The target was DNA polymerase III subunit chi from Malikia.

Target sequence: MSLQPEVAFHFNVPDPLRYLLRLLRKVRQAGMSALVCVPPDLAHELDQALWTFAPEDFMAHARWDADDAVRAHSPILIADQAVAWPGAEVLVNVLPLPELPPAYAGYRKVVEIVGLDQPGRDAARLRWRAYTAQGHGIKRHDAAAAA

Starting binder sequence: MKKKKIKKEIKELIEKMEKIAEELIERFLNIKLRQLRRYLKKFKKSGPNSPEIEKKLKKIIEIFEKNLEKFLAWLKNIFKELIKKELKKIKKEQ

Predicted complex (target, then binder):
């Protein structure tokens, strides 16, 4: 049986930055690598915050366009556009695009983060339909209920 | 000719390593030192020296030292990768 990625949607996320920081800490505690695709302003904030949000953790990371050697030794890569990174185990998507992330089926897990804004919700609904059309069972997490 | 080309390639490797180190040190150290300065301001405002305050300061320094060790190990592995790639390139050109 072919292994397909686990697909999860996290809805109603009011603070994507804080949510991403907690999620990435858990990903790293599990020993997994991640590609994080986010809008440019959020990419900058995430890059800075990963050094400081958990003082006892060293959260090595790099931008997707860093030198190959830096990327090869960085367990977290941050991209500000839709890219494919075959070396990552987890894809975390925050981009409000209607299309599925490129090469998404190659990851062990795909985590979709959906904020409160309507354009992002509309795009996420289209991605949900596309995942369903590809045969994925989708796990649903309501971030407002978990607050 | 070959010696001159290899010498140029080693110079370019060192310059690349310096640029990467400067960028990573700037991003890591500036952020961590800013964090440490905030802790020191809190320590000075807390009043006179006490065992509790001294214990907290020692903990903060310990955390910084551990993070610096991990940062240096990360940078070392990046440098090893860069050197490995350059040695492969030089061998191909021979």
């Amino acid at each position: 049986m072919s292994l397909q990625p686990e697909v999860a949607f996290h809805f109603n996320v009011p603070d994507p930055l804080r949510y991403l920081l907690r999620l990435l800490r858990k990903v790293r505690q599990a020993g997994m690598s991640a590609l994080v695709c986010v809008p440019p302003d959020l990419a900058h904030e995430l890059d800075q915050a990963l050094w400081t949000f958990a003082p006892e953790d060293f959260m090595a990371h790099a931008r997707w366009d860093a030198d190959d050697a830096v990327r090869a030794h960085s367990p977290i890569l941050i991209a500000d556009q839709a890219v494919a990174w075959p070396g990552a185990e987890v894809l975390v998507n925050v981009l409000p695009l209607p299309e599925l992330p490129p090469a998404y089926a190659g990851y062990r897990k795909v985590v979709e983060i959906v904020g409160l804004d309507q354009p992002g919700r509309d795009a996420a609904r289209l991605r949900w339909r596309a995942y369903t059309a590809q045969g994925h069972g989708i796990k649903r997490h309501d971030a407002a209920a978990a607050a | 000719m070959k010696k001159k080309k290899i010498k140029k390639e080693i110079k370019e490797l060192i310059e690349k390593m310096e640029k990467i180190a400067e960028e990573l040190i700037e991003r890591f150290l500036n952020i961590k030192l800013r964090q440490l300065r905030r802790y020191l301001k809190k320590f000075k405002k807390s009043g006179p020296n006490s065992p509790e305050i001294e214990k907290k300061l020692k903990k903060i320094i310990e955390i910084f030292e551990k993070n610096l060790e991990k940062f240096l190990a990360w940078l070392k592995n990046i440098f090893k990768e860069l050197i490995k790639k350059e040695l492969k390139k030089i061998k191909k050109e021979q």

Nothing was measured in the laboratory, and all structures and effects on binding are computational predictions.

## Step 1: R27S, I31F, K59V

The starting binder, the first baseline, received three mutations in helix 1 and helix 2. R27 had formed a salt bridge with target D47, I31 had lain against target Q48, W51 and T52, and K59 had grazed target E56. Predicted affinity was neither gained nor lost, and the baseline was kept. S27 hydrogen-bonded to W51, F31 retained Q48 and W51, and V59 made no lasting contact. The new hydrogen bond may have offset the lost salt bridge.

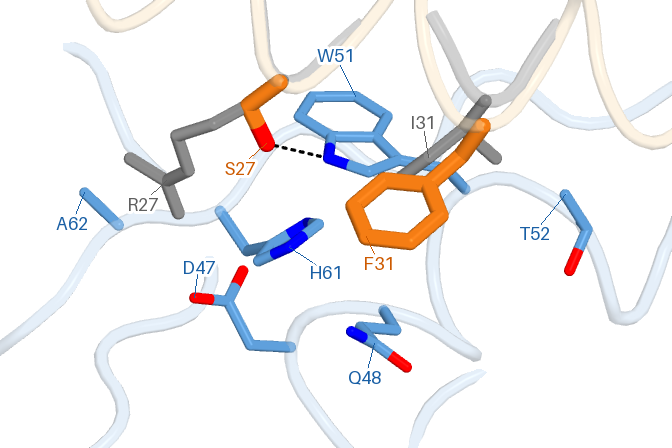
I31F and R27S near target D47, Q48, W51 and T52, with old side chains gray, new ones orange and target residues blue. Only one of the repeated predictions is pictured each time, with dashes for its possible hydrogen bonds; the discussion ignores those that don't recur across predictions.

## Step 2: I31V, K70E

I31V shortened the side chain facing target Q48, W51 and T52, while K70E reversed a helix 2 charge beside target F58. The variant was expected to bind about as avidly as the baseline and was not adopted. V31 kept W51 and T52, and E70 still touched F58. That contact probably relied on the side chain's methylene groups rather than its charge.

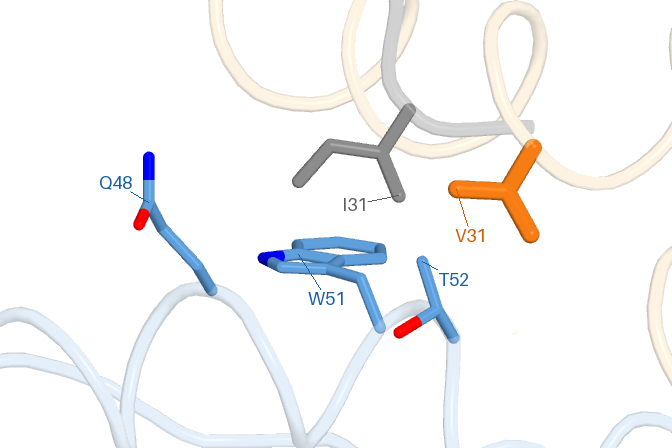
I31V beside target Q48, W51 and T52.

## Step 3: R27K, I63L

R27K altered the partner of target D47, and I63L reshaped a helix 2 residue resting on target P55 and E56. According to the prediction, the pair made the binder worse at holding the target, so it was dropped. K27 lay against target W51 without the salt bridge, L63 touched only E56, and binder W74 lost contact with W51. Even these conservative changes appeared to disturb the fit.

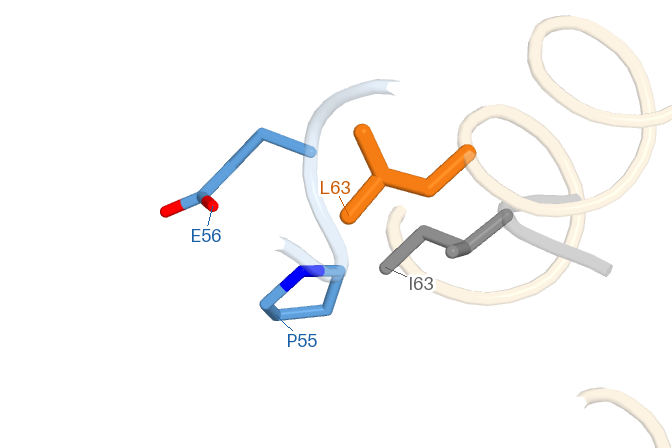
I63L beside target P55 and E56.

## Step 4: I20F, I31Y, K32R

All three mutations lay in helix 1. I20 had contacted target D67 and V70, I31 had met target Q48, W51 and T52, and K32 had hydrogen-bonded to the W51 backbone. Their modelled effect was to weaken binding, and the baseline stood. F20 kept only V70 and Y31 only T52, although R32 added a backbone hydrogen bond to target D57. The two bulky rings may have shifted the helix.

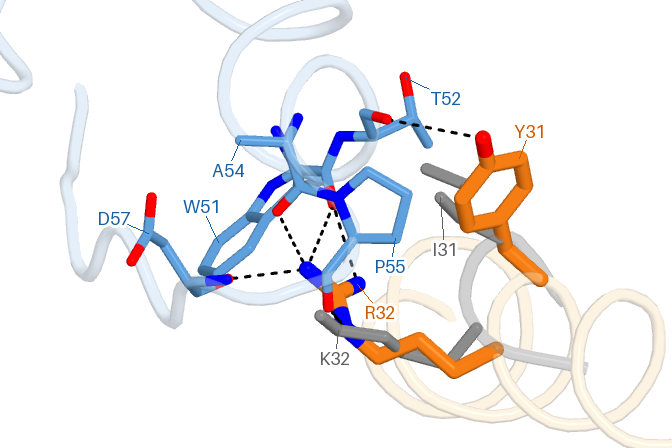
K32R and I31Y near target W51, T52 and D57, with the old binder laid onto the new pose.

## Step 5: R27M, K70E, W74Q

R27 had paired with target D47, and K70 had touched target F58. W74, in helix 2, had contacted target W51, F58, A60, H61 and H73 and hydrogen-bonded to the H73 backbone. The mutations seemed highly unfavorable to predicted binding and were discarded. The variant could not be placed reliably on the target. K70E had been tolerated in step 2, and loss of the broad indole ring was a plausible cause, though R27M may have contributed.

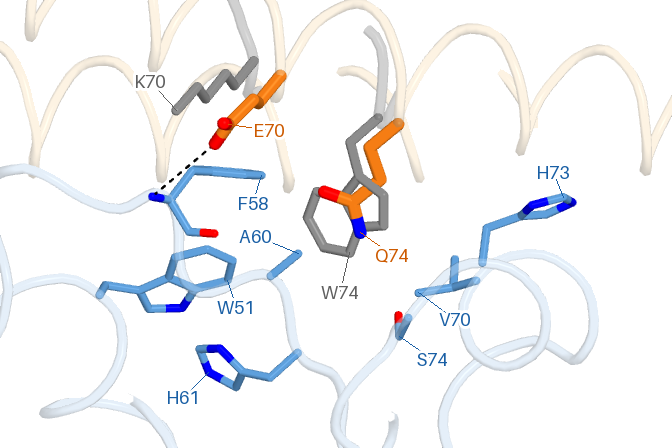
W74Q and K70E near target W51, F58, A60, H61 and H73.

## Step 6: I20V, R27A, K70E

These mutations trimmed the residue against target D67 and V70, removed the partner of target D47, and reversed the charge beside target F58. Computed affinity turned out far lower, and the baseline was retained. No dependable binding arrangement emerged. Unlike serine, alanine at position 27 could offer no hydrogen bond in place of the salt bridge. Along with the smaller V20, this may have left helix 1 poorly anchored.

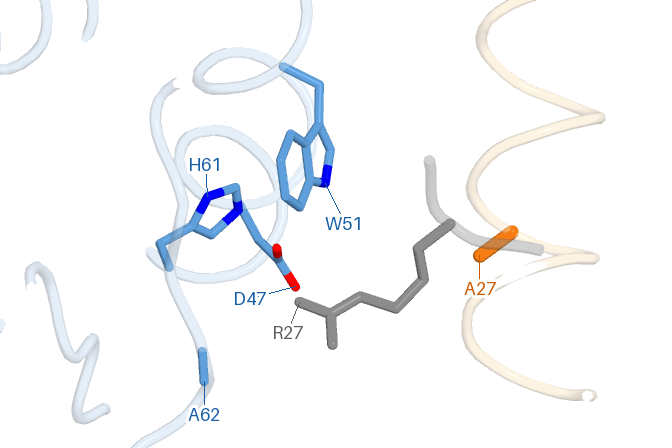
R27A near target D47 and W51, with the variant laid onto the earlier design's pose.

## Step 7: I20L, K59M

I20 had rested on target D67 and V70, whereas K59 had only brushed target E56. As a result of the two mutations, predicted affinity was lost, and neither was kept. L20 touched V70 alone, M59 did not engage the target consistently, and binder W74 lost target W51. Since K59 had been replaced without evident cost in step 1, the altered branching at position 20 was the likelier cause.

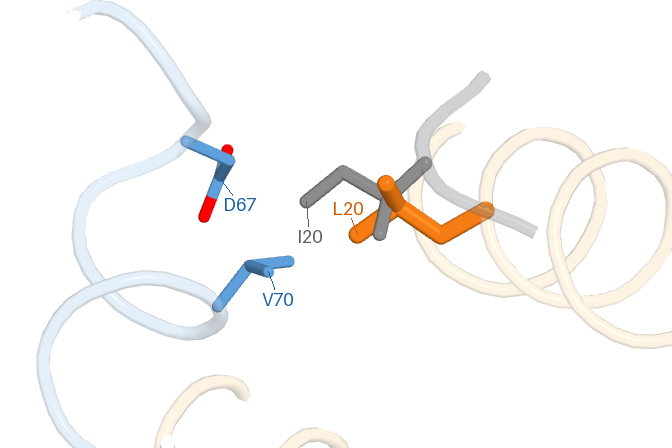
I20L beside target D67 and V70.

## Step 8: I31M, W74F

I31M placed a flexible chain against target Q48, W51 and T52. W74F shrank the ring that had spanned target W51, F58, A60, H61 and H73. This binder was expected to bind less avidly than the baseline and was set aside. M31 preserved all its contacts, but F74 lost W51, H61 and the hydrogen bond to the H73 backbone. Phenylalanine is smaller and lacks the indole NH, which probably explained the decline.

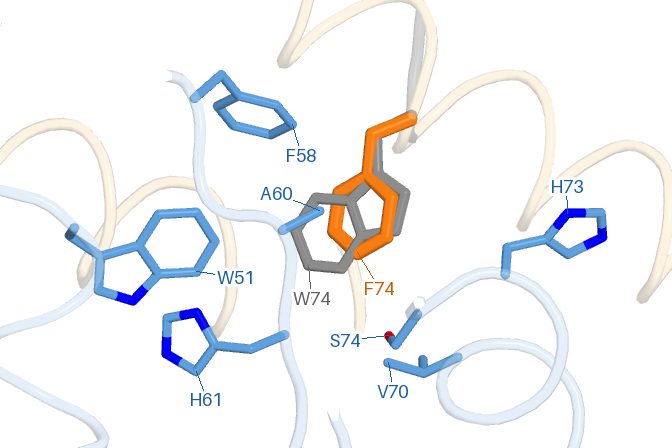
W74F among target W51, F58, A60, H61 and H73.

## Step 9: I31H, K32W, N77H

I31 had contacted target Q48, W51 and T52, K32 had bonded to the W51 backbone, and N77 in helix 2 had touched target H73. The prediction made the variant worse at holding the target, and the baseline remained. H31 kept Q48 and W51 and H77 kept H73, but W32 only skimmed the surface, and binder W74 lost its packing with W51 and H73. A rigid ring at position 32 may have been a poor substitute for lysine's flexible hydrogen-bond donor.

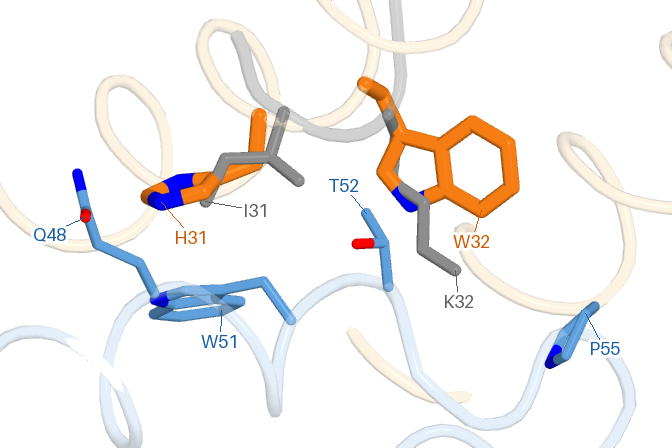
I31H and K32W near target Q48, W51 and T52.

## Step 10: I31Q, K85R

I31Q put a neutral polar side chain against target Q48, W51 and T52. K85R changed a residue late in helix 2 that had grazed target D68 and A69. Together they strengthened predicted binding, and the variant became the baseline. Q31 contacted Q48 and W51, while R85 settled against D68. Glutamine may have suited this partly polar patch, and arginine's reach may have suited the acidic D68, although no salt bridge appeared. Neither mutation was tested alone.

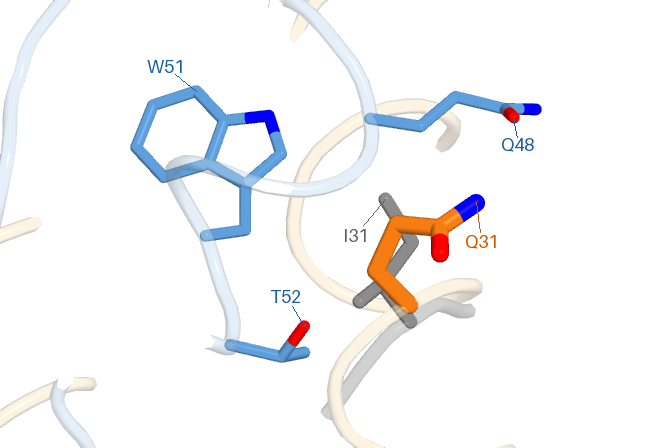
I31Q beside target Q48, W51 and T52.

## Step 11: Q31K, F71D, R85V

Q31 had touched target Q48 and W51, F71 in helix 2 had lain against target F58, and R85 had met target D68. The combination appeared strongly unfavorable to modelled binding and was rejected. Its position on the target was too uncertain to assign contacts. Replacing an aromatic partner of F58 with a charged carboxylate was probably costly, but the other two mutations could have shared the blame.

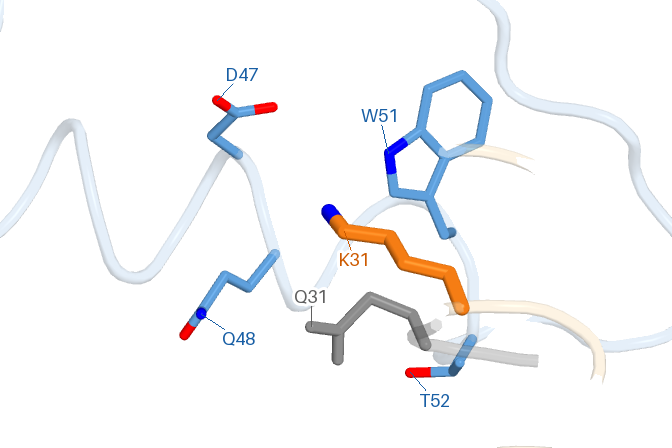
Q31K near target Q48 and W51, with the variant laid onto the earlier design's pose.

## Step 12: I63M, E81L

Both mutations lay in helix 2, where I63 had contacted target P55 and E56, and E81 had contacted target A69 and H73. Predicted affinity was essentially unchanged, as was the baseline. M63 and L81 kept the same partners, while binder R85 lost target D68. Greater hydrophobicity at position 81 brought no evident benefit.

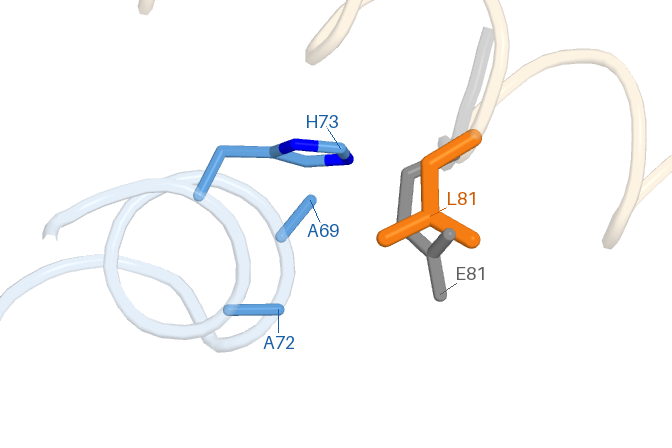
E81L beside target A69, A72 and H73.

## Step 13: R27Y, Q31E, K32E

In helix 1, R27 had paired with target D47, Q31 had touched target Q48 and W51, and K32 had bonded to the W51 backbone. Much predicted affinity was lost with these mutations, and none was carried forward. E31 kept its contacts, but Y27 and E32 only brushed the target. Two polar links had gone, and the added negative charge was probably unwelcome near acidic target residues such as D47 and D57.

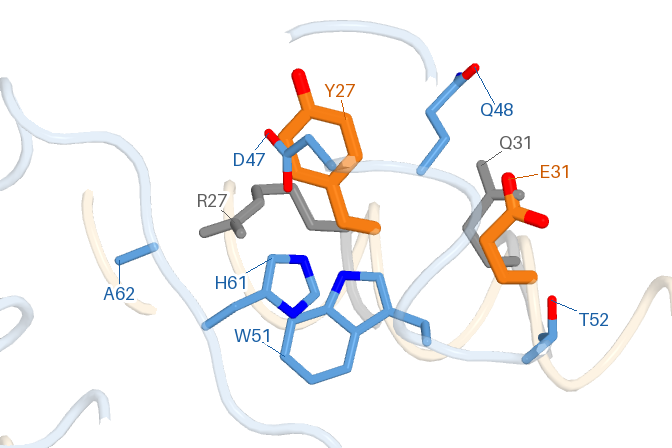
Q31E and R27Y near target D47, Q48 and W51.

## Step 14: I20F, R85D

I20F enlarged the residue against target D67 and V70, and R85D reversed the charge beside target D68. The variant was expected to bind far less avidly than the baseline, which was kept. F20 retained both partners, but D85 disengaged, binder Q31 lost target W51, and binder I78 lost target H73. Repulsion from D67 and D68 was a likely factor, although I20F had also been part of an unfavorable set in step 4.

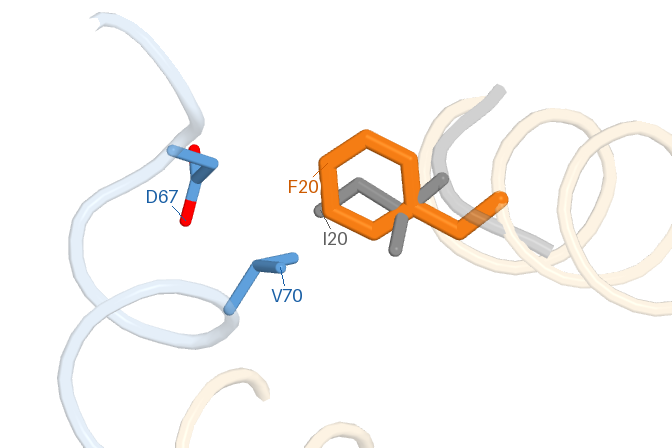
I20F beside target D67 and V70.

## Step 15: R27S, I63N, E81D

R27 had formed the salt bridge with target D47, I63 had rested on target P55 and E56, and E81 had touched target A69 and H73. According to the prediction, the mutations made the binder better at holding the target, and all three entered the baseline. S27 hydrogen-bonded to target W51, N63 kept both partners, and D81 added a hydrogen bond to H73. Binder N67 also gained target F58, and R85 gained A69. The shorter polar side chains may have allowed a closer fit, but their contributions could not be separated.

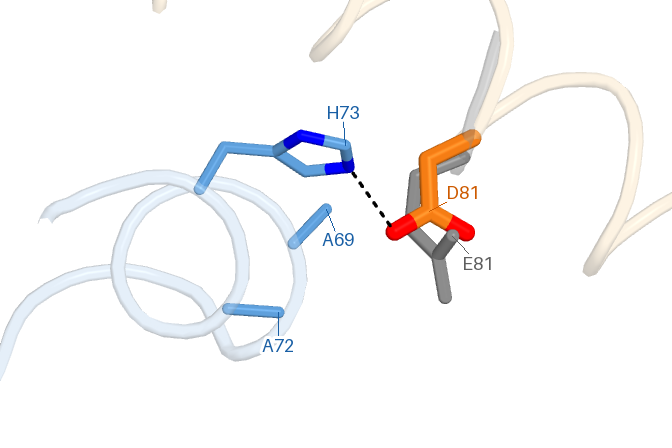
E81D beside target A69, A72 and H73.

## Step 16: I78V, R85Q

In helix 2, I78 had lain against target A69, V70 and H73, and R85 against target D68 and A69. The mutations weakened computed binding and were not retained. V78 kept all three partners, whereas Q85 made no persistent contact and binder D81 lost A69. This pointed to a role for arginine's length and charge, though the smaller valine may also have packed less tightly.

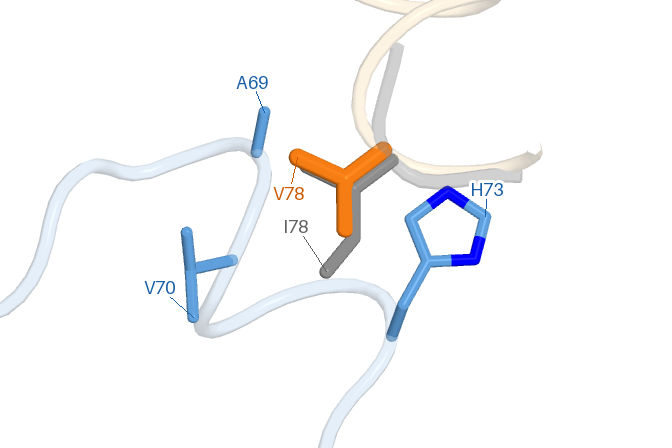
I78V beside target A69, V70 and H73.

## Step 17: K70Q, N77K

K70 had contacted target F58, and N77 by now only grazed target H73. The pair seemed inconsequential for predicted binding, so the baseline stood. Q70 stayed against F58 and K77 reached H73, but binder N67 lost both F58 and its hydrogen bond to the target P55 backbone. The gains and losses may have balanced.

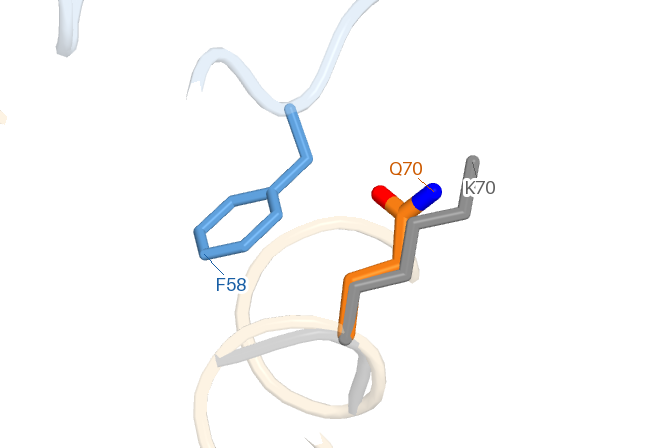
K70Q beside target F58.

## Step 18: Q35L, K70Q, L82I

Q35, in helix 1, had touched target T52 and hydrogen-bonded to its backbone. K70 had contacted target F58, and L82 in helix 2 had contacted target A69. Predicted affinity turned out about the same, and the mutations were not adopted. L35 lay against T52 and target P55, while Q70 and I82 kept their partners. Binder N67 again lost its links to P55 and F58. Added nonpolar contact may have compensated for the missing hydrogen bonds.

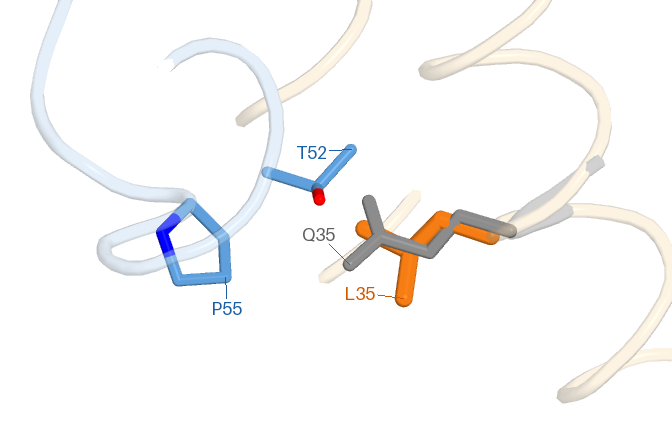
Q35L beside target T52 and P55.

## The final design and the target's preferences

The best design came from step 15 and carried R27S, I31Q, I63N, E81D and K85R. Its interface was modelled with confidence, and it was predicted to bind better than the starting binder.

Final binder sequence: MKKKKIKKEIKELIEKMEKIAEELIESFLNQKLRQLRRYLKKFKKSGPNSPEIEKKLKKIIENFEKNLEKFLAWLKNIFKDLIKRELKKIKKEQ

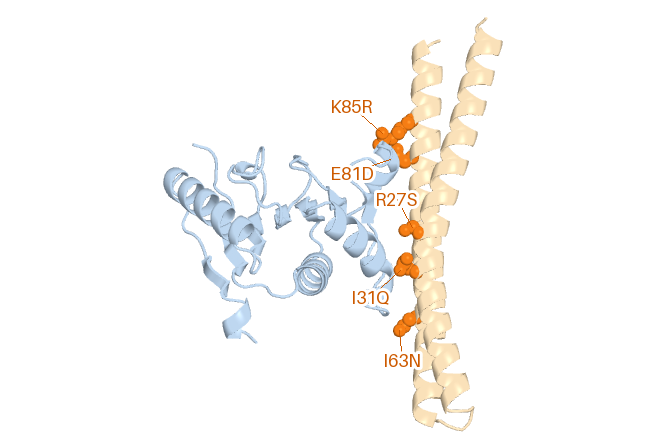
The final complex, with the target pale blue, the binder pale orange and side chains that differ from the start as orange spheres.

Because mutations were always combined, preferences at single positions remained inferences. The predictions favored an aromatic core of binder F28, F71 and W74 against target W51 and F58, with tryptophan at 74 also hydrogen-bonding to the H73 backbone. Beside this core, they favored isoleucine at binder positions 20 and 78, both against target V70.

Around the core, the predictions favored polar side chains: serine at 27 to hydrogen-bond with target W51, lysine at 32 to reach its backbone, glutamine at 31, asparagine at 63, and aspartate at 81 to bond with target H73. Binder K16 and R85 supplied positive charge near target D67 and D68. The salt bridge to target D47 was dispensable when serine took position 27, and binder positions 35, 59, 70, 77 and 82 tolerated at least one substitution.

The predictions argued against shrinking W74, reshaping I20, replacing K32, and placing acidic residues at binder positions 32, 71 or 85.